Shaping an antibody against a bacterial Mth938-like protein

The starting design is an antibody Fv whose heavy chain (HC) and light chain (LC) sit across a loop-rich face of a bacterial Mth938-like domain-containing protein.

Target: MKIENYSFGRITIDGKTYISDVIIYPGKVDASWWRKEGHNLQVVDLTDVIKAKPDMLIIGTGSPGLMKVPKETKSHLESQGIEVQVAITAKAVEMFNKIQSEIHQSGKDKRVIAAFHLTC

Starting design: VH: QVQLVQSGAEVKKPGASVKVSCKASGYTFIKYFMNWVRQAPRQGLEWMGMIVPADGYTRYAQKFKDRVTMTRDTSTSTVYMELSSLRSEDTAVYYCARQDPENYRGRPIDYWGQGTLVTVSS VL: DIVMTQTPLSLSVTPGQPASISCRSSESLLNNYGKNFLYWYLHKPGQPPQLLIYLASNRFSGVPDRFSGSGSGTDFTLKISRVEAEDVGVYYCMQNLELSATFGGGTKVEIK

Numbering is sequential along each chain. The first two HC loops cover the area around target Phe8 and Ile19, the third reaches target Thr119, and the LC gathers around target Trp34. Every structure here, and every gain, loss or tie, is computed rather than measured. Each round mutates the baseline, the best design so far.

Would you expect HC Glu102Leu + LC Lys35Phe to help this binder engage the target? The glutamate hydrogen-bonds to target Thr119 and the Cys120 backbone, while the lysine rests on target Trp34. No, the pair should greatly hinder engagement, and it is dropped. No reliable pose emerges, so contacts cannot show which mutation is responsible.

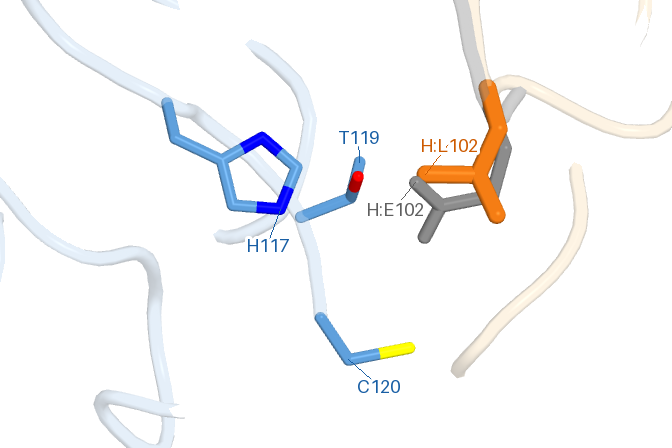
HC Glu102Leu beside target His117, Thr119 and Cys120, with the old side chain gray, the new one orange and target residues blue. Each close-up shows one of several predicted models, with close polar atoms joined by dashes; the discussion ignores those that don't recur across predictions.

Is the binder predicted to bind better with HC Tyr57His? The tyrosine lies against target Arg10 and Thr17. No, predicted binding is about the same, and the baseline stays. Histidine touches both residues too, suggesting that either flat ring suits this surface.

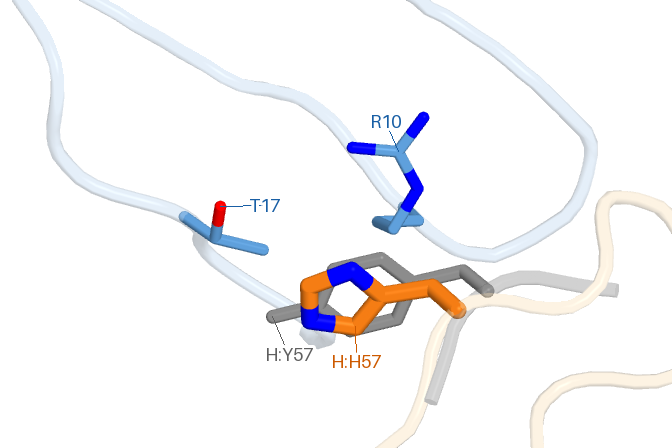
HC Tyr57His with target Arg10 and Thr17.

How would predicted binding shift with HC Phe33Tyr + Asp55Val + Glu102Ser + Gly106His? On the target, the phenylalanine touches Gly9 and Ile19, the aspartate hydrogen-bonds to Ser7 and forms a salt bridge with Arg10, the glutamate bonds to Thr119 and Cys120, and the glycine grazes Trp34. It would likely weaken sharply, so none is kept. The binder sits differently, with valine against target Phe8 and Pro64. Losing polar anchors may let it slide.

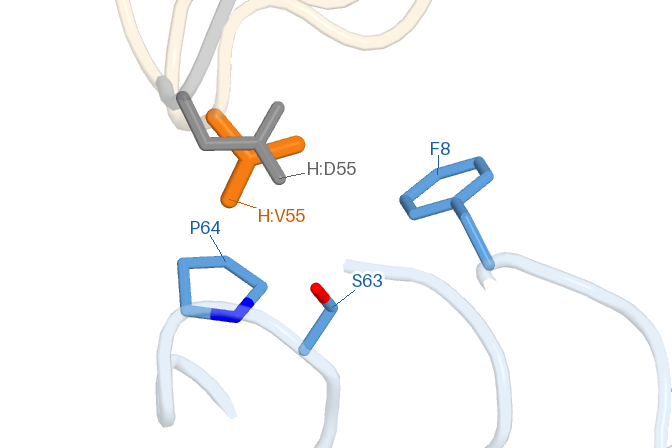
HC Asp55Val near target Phe8, Ser63 and Pro64, with the old binder laid onto the new pose.

Would you expect HC Asp55His + Glu102Leu to help? These replace the acids holding target Ser7, Arg10, Thr119 and Cys120. No, predicted engagement is far poorer, and the baseline stands. The binder finds no convincing placement, perhaps because two polar attachments go at once.

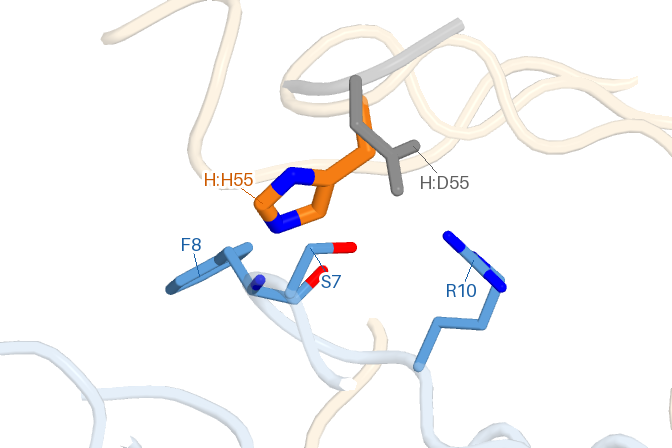
HC Asp55His, laid onto the earlier pose, near target Ser7, Phe8 and Arg10.

Is the binder expected to bind better with HC Lys31Tyr + Asp55Ser + Gly56Asp + Asn103Ser? On the target, the lysine touches Phe8 and Cys120, the aspartate holds Ser7 and Arg10, and the asparagine bonds to the Trp33 backbone. The glycine has no regular partner. Yes, predicted binding improves, and this becomes the baseline. HC Tyr31 keeps the lysine's partners, HC Ser55 rests on target Arg10, HC Asp56 makes no lasting contact, and HC Ser103 skims target Ser20, Asp21, Trp33 and Trp34. HC Arg107 and LC Asn31 gain hydrogen bonds to the target backbone. A ring may suit target Phe8 better than lysine does, but no single mutation can take the credit.

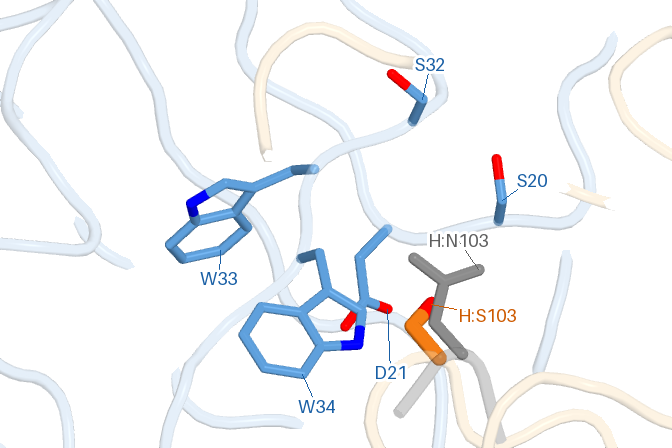
HC Asn103Ser with target Ser20, Asp21, Trp33 and Trp34.

How would modelled binding shift with HC Tyr57His + Ser103Tyr? The tyrosine now touches target Arg10, Thr17 and Ile19, while the serine only brushes the area around target Trp33. It would likely weaken greatly, and both are discarded. There is no dependable pose. Since the histidine was tolerated earlier, suspicion falls on bulk at HC 103.

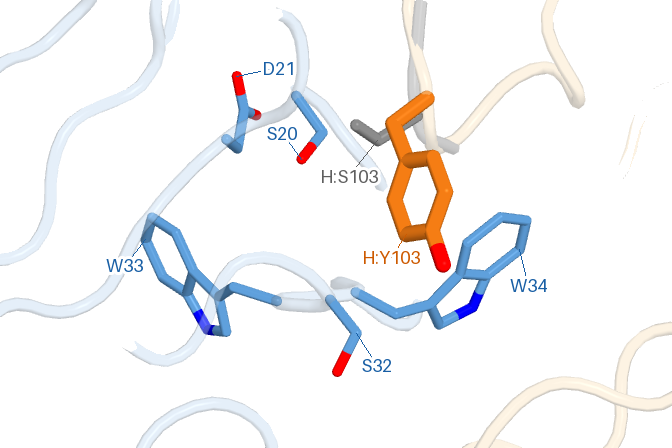
HC Ser103Tyr with target Ser20, Asp21, Trp33 and Trp34.

Would you expect HC Ser103Lys to help? The serine's faint contacts include the acidic target Asp21. No, it should hinder engagement severely, so serine stays. Lysine lies against target Trp34 without pairing with the acid, and HC Phe33 loses target Gly9 and Ile19. A long side chain here probably disturbs the wider fit.

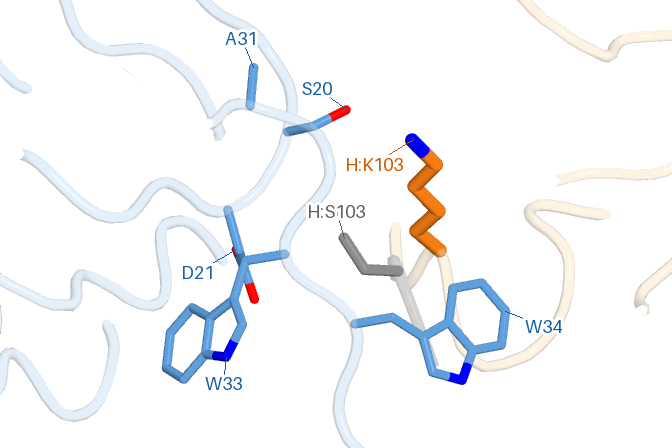
HC Ser103Lys with target Asp21, Trp33 and Trp34.

Is the binder predicted to bind better with HC Arg107Tyr? The arginine bonds to the target Ile19 backbone and touches target Ser20. Yes, modelled binding is better, and the mutation is carried forward. Tyrosine keeps target Ser20 and bonds to the target Asp21 backbone. HC Ser55 and Pro101 gain hydrogen bonds to target Phe8 and Thr119 respectively, while HC Glu102 loses its bonds. The stiffer side chain may seat the loops more favorably.

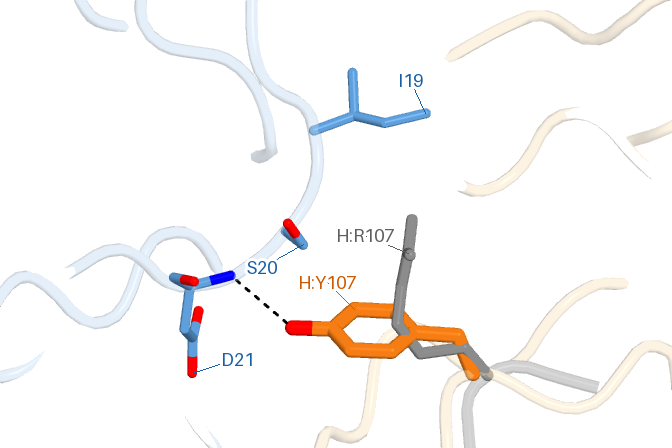
HC Arg107Tyr with target Ile19, Ser20 and Asp21.

How would computed binding shift with HC Tyr31Met + HC Phe33Tyr + LC Phe37Leu + LC Asn96His? HC Tyr31 touches target Phe8 and Cys120, HC Phe33 touches target Gly9 and Thr119, and neither LC residue has a consistent partner. It would likely weaken, leaving the baseline in place. Methionine keeps the same partners, the new tyrosine bonds to the target Gly9 and Ile19 backbones, and leucine reaches target Trp34. HC Glu102 regains its bonds, but those lost by HC Ser55, Pro101 and Tyr104 may matter more.

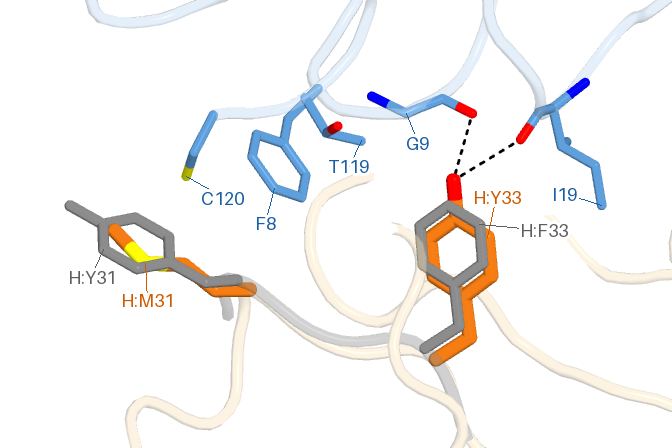
HC Phe33Tyr + Tyr31Met with target Phe8, Gly9, Ile19 and Cys120.

Would you expect HC Arg59Gly + HC Pro101Ile + HC Tyr104Arg + LC Tyr33Phe to help? In order, the old residues hydrogen-bond to target Thr17, Thr119, Trp34 and Asp30, the middle two through their own backbones. No, engagement should suffer badly, and the set is dropped. No trustworthy pose remains, possibly because several attachments change together.

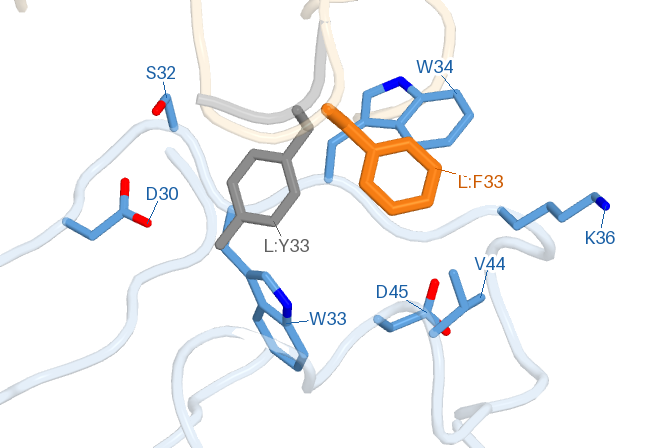
LC Tyr33Phe with target Asp30, Ser32, Trp33 and Trp34.

Is the binder expected to bind better with HC Tyr57Thr + HC Tyr107Ser + LC Tyr33Thr + LC Leu55Tyr? The three tyrosines cover patches around target Arg10, Ser20 and Trp33 respectively, and the leucine grazes target Trp34. No, predicted binding is far worse, so the baseline holds. The pose is uncertain, but removing three rings plausibly costs much of the packing.

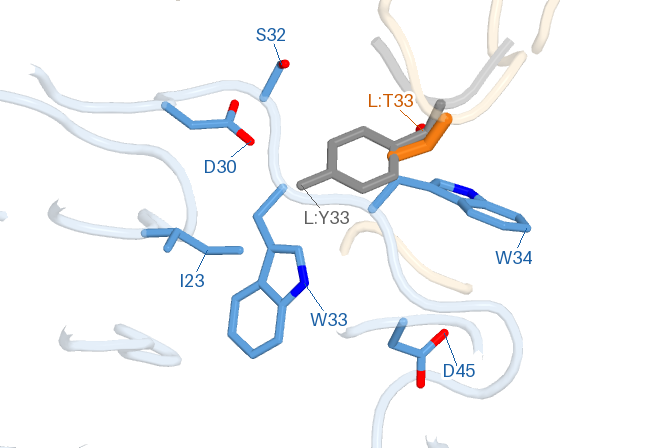
LC Tyr33Thr, laid onto the earlier pose, near target Asp30, Trp33 and Trp34.

How would predicted binding shift with HC Phe33Tyr + Gly106Tyr? The phenylalanine touches target Gly9 and Thr119, and the glycine has no stable contact. It would probably strengthen, and both join the baseline. HC Tyr33 bonds to the target Gly9 and Ile19 backbones. HC Tyr106 bonds to the target Ala31 backbone and lies against target Ser32 and Trp34, while HC Ser103 gains a bond to the target Arg35 backbone. Tyrosine seems suited to exposed backbone, offering a hydroxyl as well as a ring. Yet HC Phe33Tyr also appeared in two losing sets, so any benefit may depend on its companions.

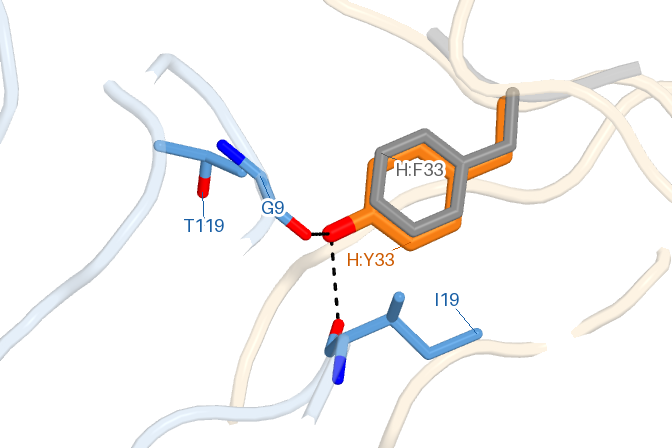
HC Phe33Tyr with target Gly9, Ile19 and Thr119.

Would you expect HC Ile30Leu + Tyr31Trp to help? The isoleucine brushes target Phe8, and the tyrosine rests on target Phe8 and Cys120. No, they should hinder engagement considerably, and neither is kept. Leucine behaves like isoleucine, but tryptophan loses target Phe8, and HC Pro101 and Ser103 lose hydrogen bonds. The larger ring may fit poorly.

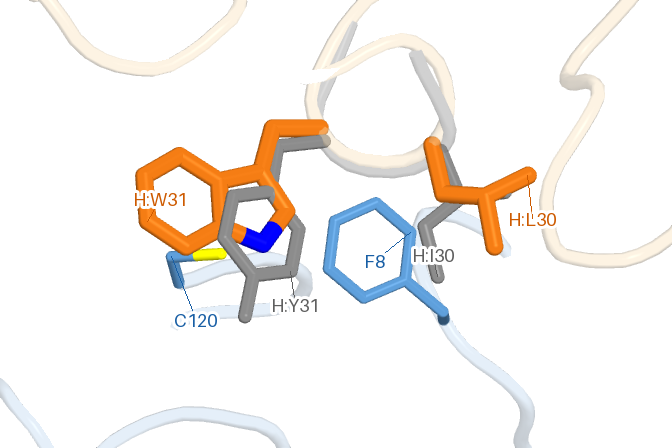
HC Ile30Leu + Tyr31Trp with target Phe8 and Cys120.

Is the binder predicted to bind better with HC Tyr104Phe + LC Phe37Met? The tyrosine lies against target Trp34 and Lys36, and the phenylalanine against target Ser32. No, computed binding is about the same, and the baseline is retained. Methionine makes no lasting contact, while HC Phe104 preserves the packing and its backbone bond to target Trp34, so this hydroxyl appears dispensable.

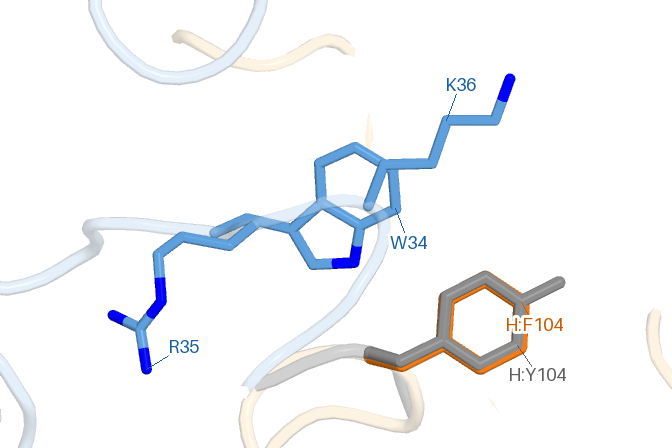
HC Tyr104Phe with target Trp34, Arg35 and Lys36.

How would modelled binding shift with HC Ala54Ile + Ser55Val? The alanine touches target Phe8, and the serine bonds to that residue's backbone and touches target Arg10. It would likely weaken sharply, so both are discarded. The binder moves, putting isoleucine against target Pro64 and Leu66 and valine against target Phe8 and Pro64. Branched, greasy side chains may crowd the original site, and valine lacks serine's hydroxyl.

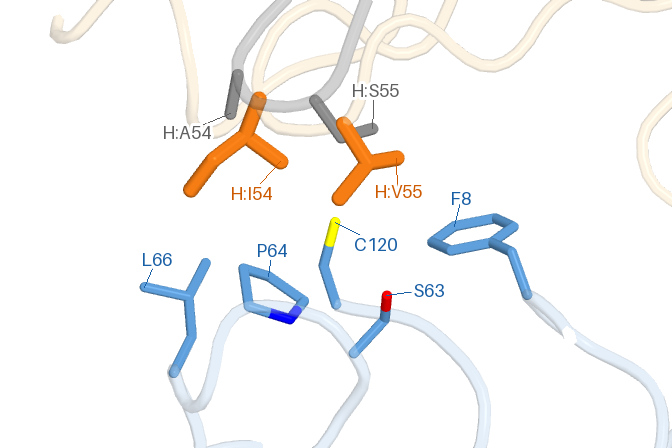
HC Ala54Ile + Ser55Val near target Phe8, Pro64 and Leu66, with the old binder laid onto the new pose.

The best design overall carries HC Lys31Tyr + Phe33Tyr + Asp55Ser + Gly56Asp + Asn103Ser + Gly106Tyr + Arg107Tyr. Its interface is confidently modelled, and it is predicted to bind far better than the start.

Final design: VH: QVQLVQSGAEVKKPGASVKVSCKASGYTFIYYYMNWVRQAPRQGLEWMGMIVPASDYTRYAQKFKDRVTMTRDTSTSTVYMELSSLRSEDTAVYYCARQDPESYRYYPIDYWGQGTLVTVSS VL: DIVMTQTPLSLSVTPGQPASISCRSSESLLNNYGKNFLYWYLHKPGQPPQLLIYLASNRFSGVPDRFSGSGSGTDFTLKISRVEAEDVGVYYCMQNLELSATFGGGTKVEIK

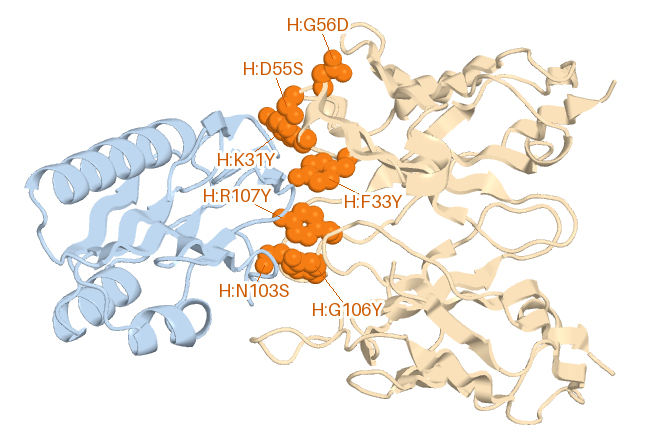
The final complex, with the target pale blue, the binder pale orange and side chains that differ from the start as orange spheres.

What does this target want from a binder? The predictions favor tyrosines that both cover its loops and hydrogen-bond to them: HC 33 at target Gly9 and Ile19, HC 106 at target Ala31 and Trp34, HC 107 at target Ser20 and Asp21, and LC 33 at target Asp30 and Trp33. Only the gain at HC 107 was isolated. They also favor single rings at HC 31, 57 and 104, against target Phe8, Arg10 and Trp34 respectively, and small residues at HC 54, 55 and 103.

They disfavor long or bulky side chains at HC 103. On the evidence of combined mutations, they also disfavor branched hydrophobic residues at HC 54 and 55, tryptophan at HC 31, shrinking several interface tyrosines, and replacing HC Glu102 while it anchors target Thr119 and Cys120.